# A nanobody against a bacterial PH domain-containing protein

The starting design was a nanobody that laid its CDR3 loop across the strands and neighbouring loops of a PH domain-containing protein from Bacteria candidate phyla. All structures and binding changes described here were computed, not measured.

Target sequence: MFSQGEREEVERWLRNFVTSHAKRESPRVEVVVAAEGPRDGRCYAVRLRLGERSAPSPGEEALELPFAEVAEGRSRMAWCEGLAARVRAMARELGEGGRGERKSA

Starting nanobody: EVKLVESGGGLVQPGGSLRLSCAASGSTSRFVLMGWYRQTPGKQRDLVADILSDGNTKYGDSVKGRFTISRDNTKNTVYLQMNSLKPEDTAVYYCYGEDSSLRPYWGQGTQVTVSS

Modelled complex:
Amino acid sequence: MFSQGEREEVERWLRNFVTSHAKRESPRVEVVVAAEGPRDGRCYAVRLRLGERSAPSPGEEALELPFAEVAEGRSRMAWCEGLAARVRAMARELGEGGRGERKSA
Amino acid sequence: EVKLVESGGGLVQPGGSLRLSCAASGSTSRFVLMGWYRQTPGKQRDLVADILSDGNTKYGDSVKGRFTISRDNTKNTVYLQMNSLKPEDTAVYYCYGEDSSLRPYWGQGTQVTVSS
Repeated sequence: MFSQGEREEVERWLRNFVTSHAKRESPRVEVVVAAEGPRDGRCYAVRLRLGERSAPSPGEEALELPFAEVAEGRSRMAWCEGLAARVRAMARELGEGGRGERKSA
Repeated sequence: EVKLVESGGGLVQPGGSLRLSCAASGSTSRFVLMGWYRQTPGKQRDLVADILSDGNTKYGDSVKGRFTISRDNTKNTVYLQMNSLKPEDTAVYYCYGEDSSLRPYWGQGTQVTVSS
């Protein structure tokens, strides 16, 4: 259905997009994207890490984004704004550290 | 079915050493992160150490300098060498891992008891 080159291009876009928004909230955050998510790469998986913390938290499922959704959504403003907001929220929680912050779940 | 299987826990005297092992069975892809958490009754699991597939490591403050994490890149196996053990290291130690799709896994836990 999709070539390996198309998947790599979309992965690269996703990594850059998530990194840009995450680092605006917390410059030291690291972004991990798995391009070979479940079901033969039908989903990307994303985690943010800062020191010994991660978002989603250890033991929680990664942020999973279907490949087709990302491939189409990256050209649509509303979709991009939604993803950016989600990424910024994840990065903000990491940047606040462990000072009494409650993890969801 | 992917499982993390710990071994190497037990009873040891203060100042002693133990080596924990954890292997991922049922997976053919390399885990991107493997590590160890520990838990005492009534408390949340705390990071002991983790190691990425590229060898990058992190340690909890209370074990830094005494514990060493390492991994066998060919076997999805992680090791924790615990030296200079103290009574406060007594806990259930859980192997934790994230596979190549970033799916999280926990082992069943192995008891480490440091007592005179």

Numbering runs sequentially along each chain, without an antibody scheme. Binder Leu102 rested on the target's strands, while binder Glu98 formed salt bridges with target Arg47 and Arg49. Binder Tyr37, Tyr96, Pro104 and Trp106 met the target loop from Pro58 to Glu61, and binder Leu47 lay against target Glu52.

Each variant was built from, and compared with, the working design, meaning the best one so far. Edited residues always belong to the binder.

## CDR3 and its neighbours on the target's strands

The first variant combined p.Phe31Trp and p.Ser100Asp. Phe31, in CDR1, had no consistent target contact, and Ser100 grazed target Ala34. The pair was predicted to destabilize the complex greatly, leaving no reliable pose. Aspartate may have been unwelcome near target Glu36, but its effect was not isolated.

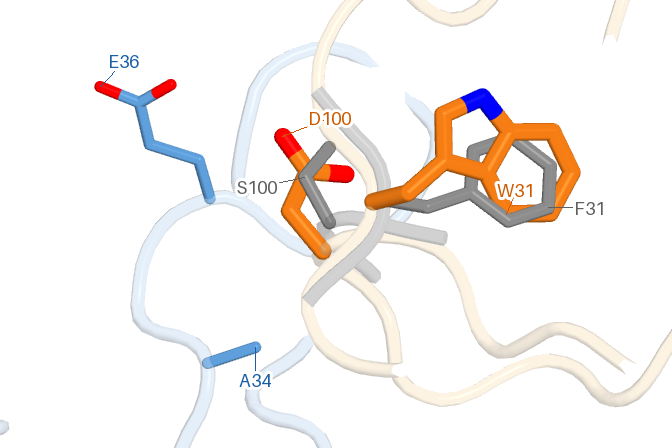
The p.Ser100Asp and p.Phe31Trp variant is overlaid on the earlier pose near target Ala34 and Glu36, with old side chains gray, new ones orange and target residues blue. Dashes in these pictures mark polar contacts in a single prediction; some don't hold up in repeat predictions, and the text doesn't count them.

Next came p.Ser101Leu with p.Pro104Gln. Ser101 hydrogen-bonded to the backbone of target Glu36 and touched target Gly37; Pro104 lay against target Gly59, Glu60 and Glu61. A large destabilization was predicted, and the placement became uncertain. Losing either serine's hydroxyl or proline's rigidity could have unsettled the loop.

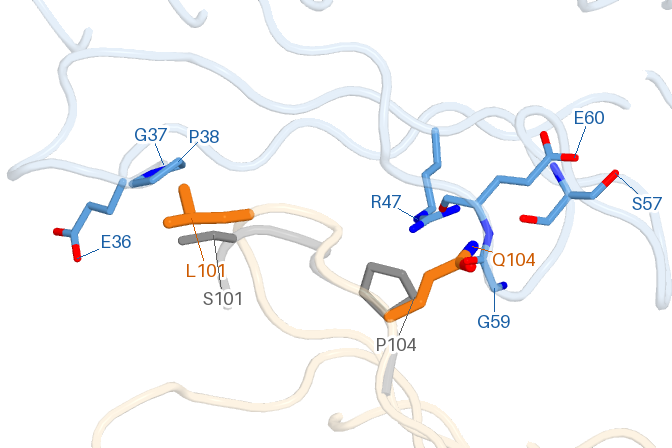
The p.Ser101Leu and p.Pro104Gln edits are overlaid on the earlier pose near target Glu36, Gly37, Gly59 and Glu60.

The edits p.Leu52Ala and p.Glu98Leu replaced a CDR2 residue that brushed target Arg49 and the glutamate that paired with target Arg47 and Arg49. Together they were predicted to destabilize the complex severely. No dependable pose emerged, plausibly because leucine cannot balance the arginines' charge.

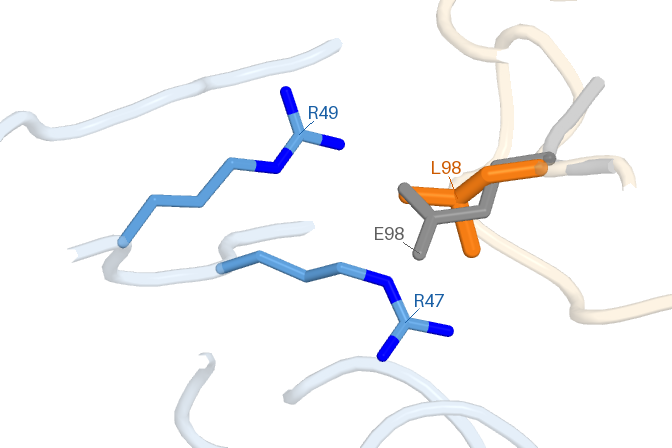
The p.Glu98Leu edit is overlaid on the earlier pose beside target Arg47 and Arg49.

In another variant, p.Ser101His altered the hydrogen-bond partner of target Glu36 and was joined by p.Leu102Ser. Leu102 contacted target Val32, Ala34, Ala45, Val46 and Arg47, also making a backbone hydrogen bond to that arginine. The complex was predicted to be far less stable, with no settled arrangement. A small polar serine would probably cover this largely hydrophobic patch poorly, although histidine may have contributed.

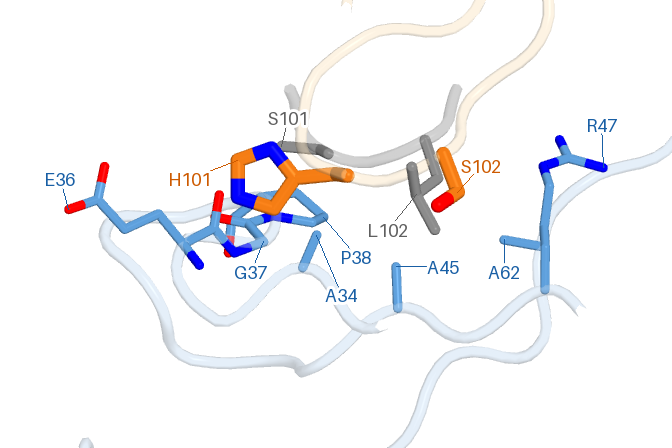
The p.Leu102Ser and p.Ser101His edits are overlaid on the earlier pose near target Ala34, Glu36, Ala45 and Arg47.

Two side chains grew in p.Leu52Tyr and p.Tyr96Trp. Leu52 lightly touched target Arg49, while Tyr96 leaned on target Pro58 and hydrogen-bonded to the backbone of target Gly59. The model predicted strong destabilization and could not place the binder reliably. Tryptophan lacks tyrosine's hydroxyl, and either larger side chain might have fitted badly.

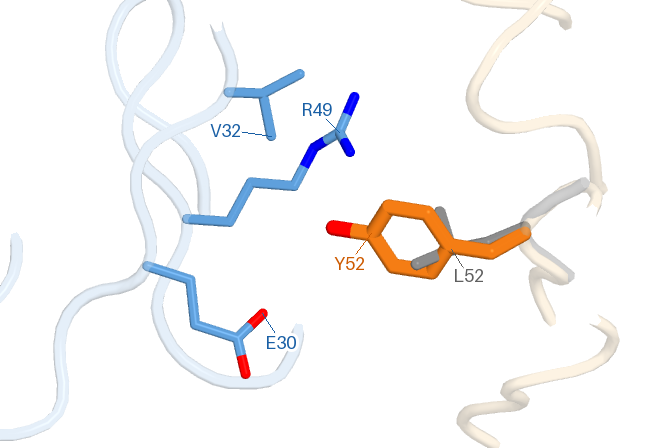
The p.Leu52Tyr edit is overlaid on the earlier pose near target Glu30, Val32 and Arg49.

The pair p.Ser101Lys and p.Leu102Phe changed the contacts with target Glu36 and the hydrophobic strand patch. It was predicted to destabilize the complex markedly. No convincing pose remained, suggesting that nonpolar character at 102 and a positive charge near target Glu36 could not replace the original fit.

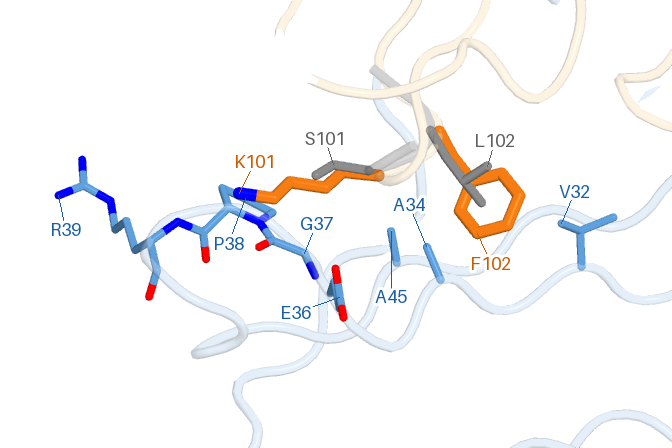
The p.Leu102Phe and p.Ser101Lys edits are overlaid on the earlier pose near target Val32, Ala34, Glu36 and Arg39.

With p.Tyr96Ser and p.Glu98Asn, shorter polar residues replaced the ring on target Pro58 and the partner of target Arg47 and Arg49. Predicted stability fell steeply, and the binder's position was unresolved. Both residues could still form hydrogen bonds, but the ring or the charge was probably missed.

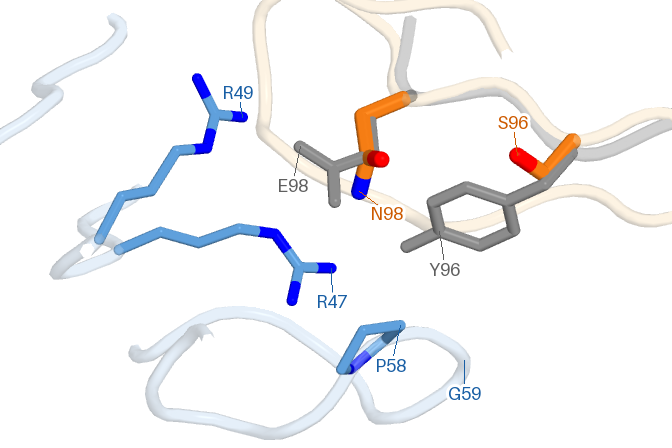
The p.Glu98Asn and p.Tyr96Ser edits are overlaid on the earlier pose near target Arg47, Arg49, Pro58 and Gly59.

The edits p.Leu33Ala and p.Ser100Gly trimmed residues that only skimmed target Arg49 and Ala34, respectively. This variant was predicted to destabilize the complex greatly and had no trustworthy pose. Such faint contacts did not explain the result; altered loop shape was one possibility.

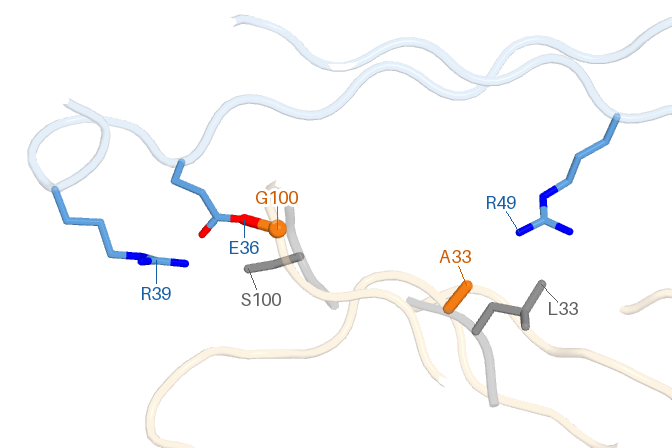
The p.Ser100Gly and p.Leu33Ala edits are shown with target Glu36, Arg39 and Arg49.

## The target's Pro58 loop and the surrounding rim

A single edit, p.Pro104Gly, removed the ring lying against target Gly59, Glu60 and Glu61. The prediction was a much less stable complex, without a defined pose. Glycine offers little packing surface and frees a backbone that proline restrains, and either effect could have mattered.

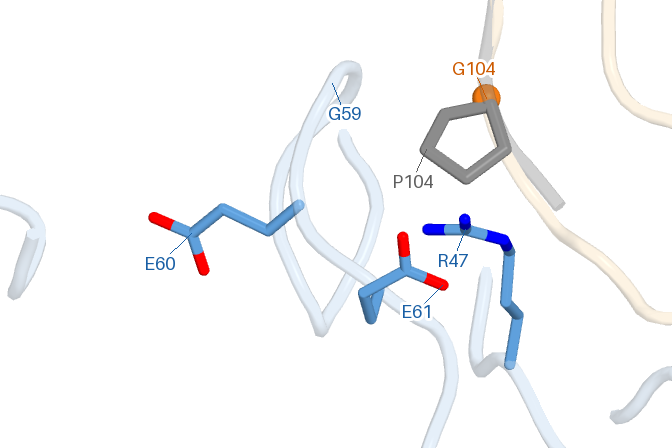
The p.Pro104Gly edit is overlaid on the earlier pose beside target Gly59, Glu60 and Glu61.

The edit p.Pro104Ser offered the same three target residues a small polar side chain. It too was predicted to destabilize the complex sharply. The placement was again unreliable, suggesting that a hydroxyl could not make up for proline's shape.

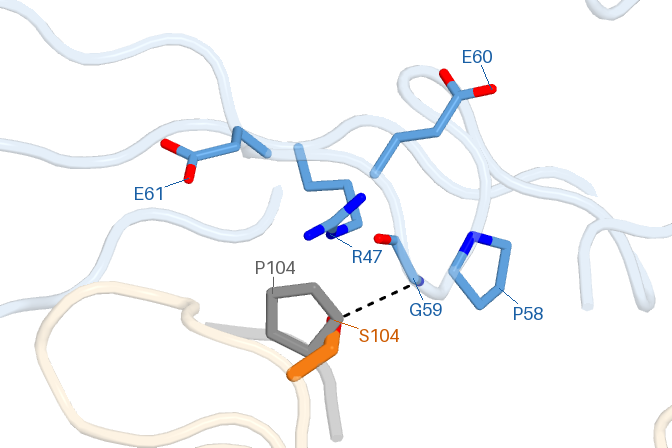
The p.Pro104Ser edit is shown with target Arg47 and Pro58 through Glu61.

In CDR1, p.Thr28Ile changed a residue with no persistent target contact. A large destabilization was predicted, and no credible pose was found. The contacts offered no explanation.

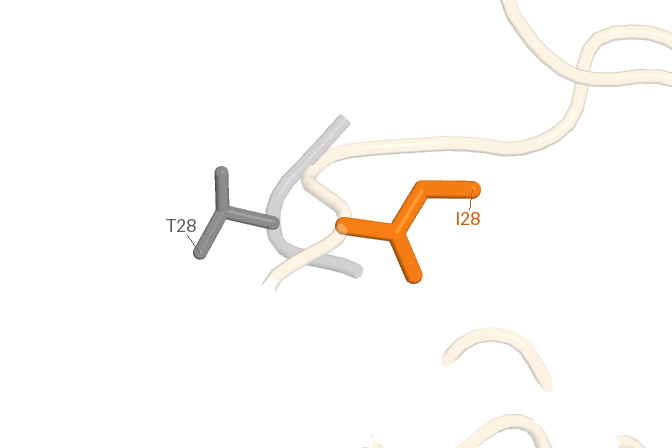
The p.Thr28Ile edit is shown with no target residue close enough to draw.

The edits p.Leu33Lys and p.Pro104His replaced a marginal contact with target Arg49 and the ring against target Gly59 to Glu61. They were predicted to leave the complex far less stable, its geometry uncertain. Proline's loss might have sufficed, though lysine could also have repelled the arginine.

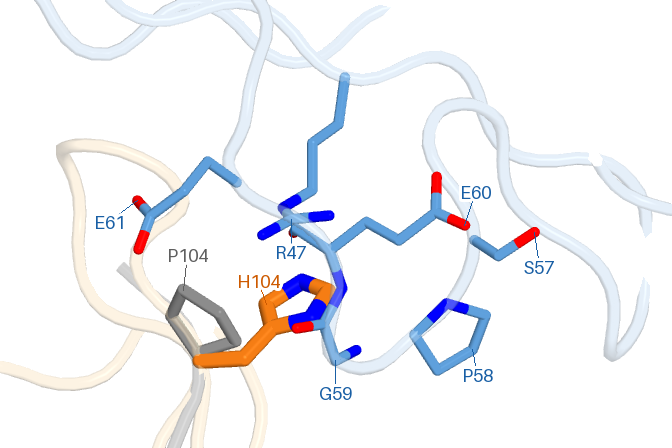
The p.Pro104His edit is overlaid on the earlier pose near target Arg47 and Ser57 through Glu61.

Arg103, which rested on target Pro38, was changed alone by p.Arg103Leu. This was predicted to destabilize the complex heavily, with no clear pose. Arginine's reach, or its charge near an acidic part of the target, may have helped, although it had formed no salt bridge.

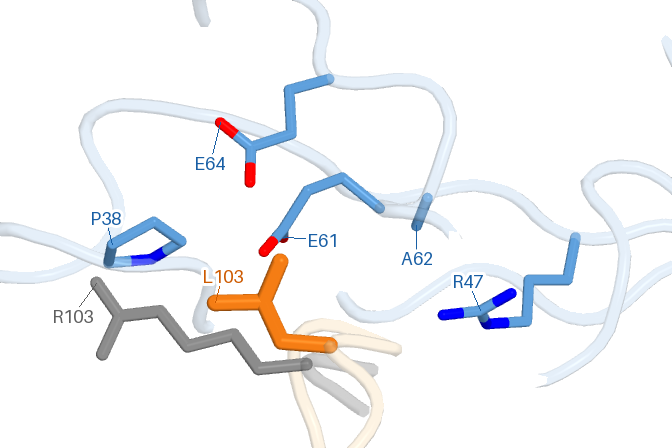
The p.Arg103Leu edit is overlaid on the earlier pose near target Pro38, Glu61 and Glu64.

The combination of p.Leu52Asn and p.Pro104Arg changed a light contact with target Arg49 and the packing beside target Glu60 and Glu61. The model predicted a major loss of stability and gave no firm placement. Any attraction to the glutamates apparently failed to offset what was removed.

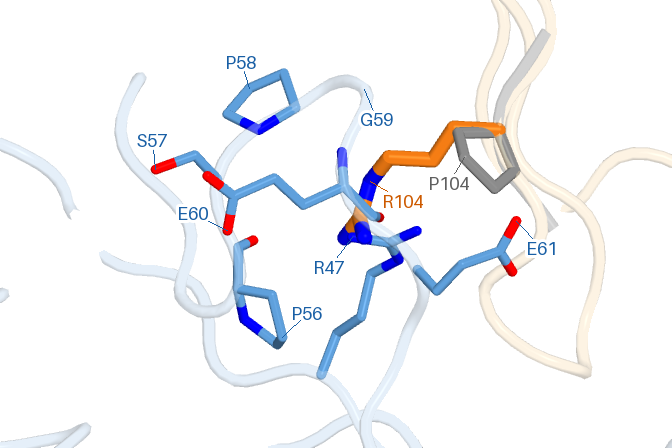
The p.Pro104Arg edit is overlaid on the earlier pose near target Arg47, Glu60 and Glu61.

## The strand patch and the CDR2 edge

The edits p.Ser100Asn and p.Leu102Met replaced the serine grazing target Ala34 and the leucine covering the strand patch. They were predicted to destabilize the complex substantially, and no reliable pose survived. Flexible methionine may have fitted less snugly than branched leucine, but asparagine could equally have disturbed the loop.

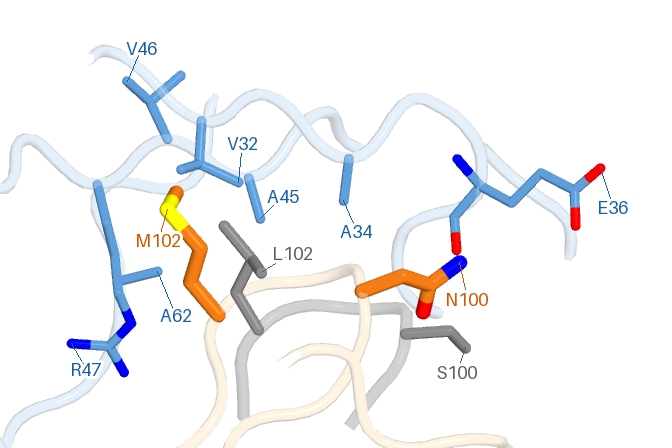
The p.Leu102Met and p.Ser100Asn edits are overlaid on the earlier pose near target Val32, Ala34, Ala45 and Arg47.

Next, p.Leu52Pro and p.Pro104Ala altered residues touching target Arg49 and target Gly59 to Glu61, respectively. Severe destabilization was predicted, with the binder's position in doubt. Adding one proline and removing another could have reshaped both loops.

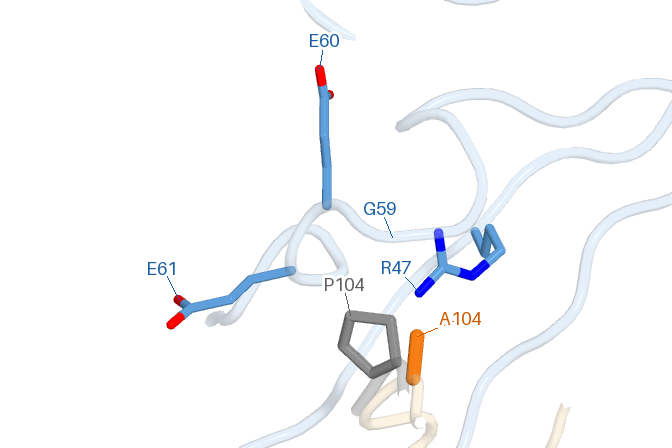
The p.Pro104Ala edit is shown with target Arg47, Gly59, Glu60 and Glu61.

The edits p.Ser100Gly and p.Leu102Phe revisited the residues over target Ala34 and the surrounding patch. This pairing was predicted to make the complex much less stable and yielded no dependable pose. Glycine's flexibility apparently did not accommodate the larger ring, though neither edit was tested alone.

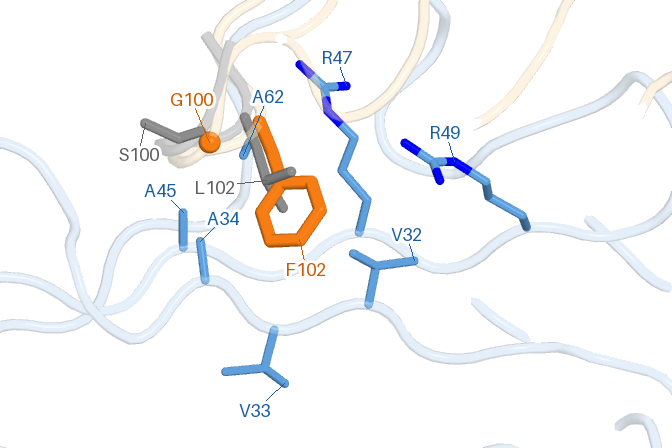
The p.Leu102Phe and p.Ser100Gly edits are overlaid on the earlier pose near target Val32, Ala34, Ala45 and Arg47.

In CDR2, p.Lys58Ile replaced a lysine that just reached target Gly51. The edit was predicted to stabilize the complex, and this variant became the working design. Ile58 packed against target Gly51 and Glu52, so fuller contact with that loop was the likely benefit.

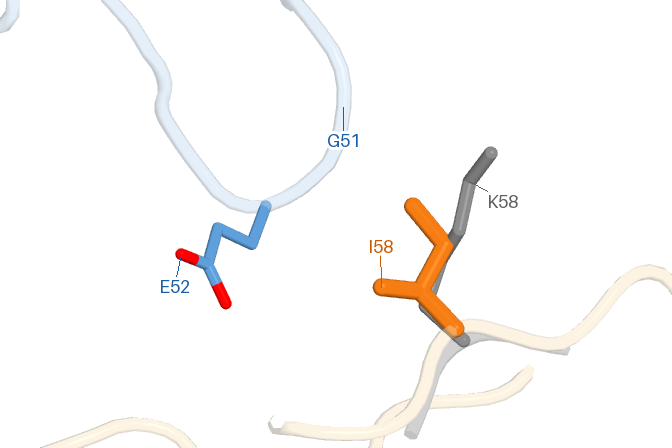
The p.Lys58Ile edit is shown with target Gly51 and Glu52.

On that background, p.Phe31Trp changed a residue without lasting target contact, and p.Ile58Arg replaced the isoleucine on target Gly51 and Glu52. The pair was predicted to stabilize the complex further, and both edits were kept. Trp31 still had no consistent contact. Arg58 hydrogen-bonded to target Ser54 and to the backbone of target Gly51 and Arg53, and it packed against target Arg49 despite their like charges.

Elsewhere, binder Asp50 gained a salt bridge with target Arg49 as binder Glu98 lost its own. Binder Leu52 settled against that arginine, and binder Asp61 gained a backbone hydrogen bond to target Glu52. Packing was lost between binder Leu102 and target Arg47, and between binder Pro104 and target Glu61. Arginine's several hydrogen-bond donors probably gripped the loop better, with Asp50 tempering the repulsion, but a contribution from Trp31 could not be excluded.

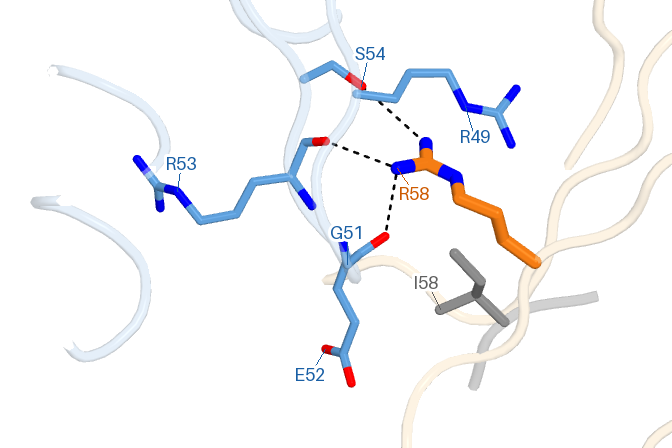
The p.Ile58Arg edit is shown with target Arg49, Gly51, Glu52, Arg53 and Ser54.

## The whole interface

The best design carried p.Phe31Trp and p.Lys58Arg relative to the start. It was predicted to form a far more stable complex, with a confidently modelled interface.

Final nanobody: EVKLVESGGGLVQPGGSLRLSCAASGSTSRWVLMGWYRQTPGKQRDLVADILSDGNTRYGDSVKGRFTISRDNTKNTVYLQMNSLKPEDTAVYYCYGEDSSLRPYWGQGTQVTVSS

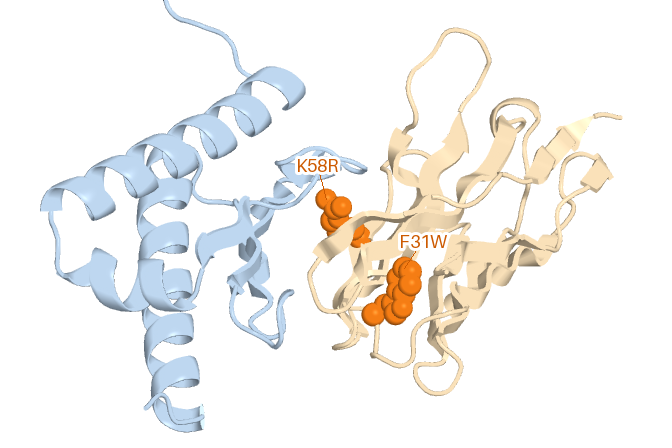
The final complex is shown with the target pale blue, the binder pale orange and side chains that differ from the start as orange spheres.

The predictions favored a conserved CDR3: hydrophobic Leu102 over target Val32, Ala34, Ala45 and Val46, small polar Ser101 at the backbone of target Glu36, and rigid Pro104 against target Gly59. Aromatic binder residues Tyr37, Tyr96 and Trp106 flanked target Pro58, while acidic binder residues Glu98 and Asp50 answered target Arg47 and Arg49. At binder position 58, they favored a side chain that engaged the target loop from Gly51 to Ser54, through isoleucine's packing or, better in combination with Trp31, arginine's hydrogen bonds.

They disfavored replacing binder Pro104, and leucine at 103 or isoleucine at 28. Changes at binder positions 33, 52, 96, 98 and 100 to 102 also fared badly, but only in pairs, so their individual costs remained uncertain. Even positions with little target contact could not be assumed free to change.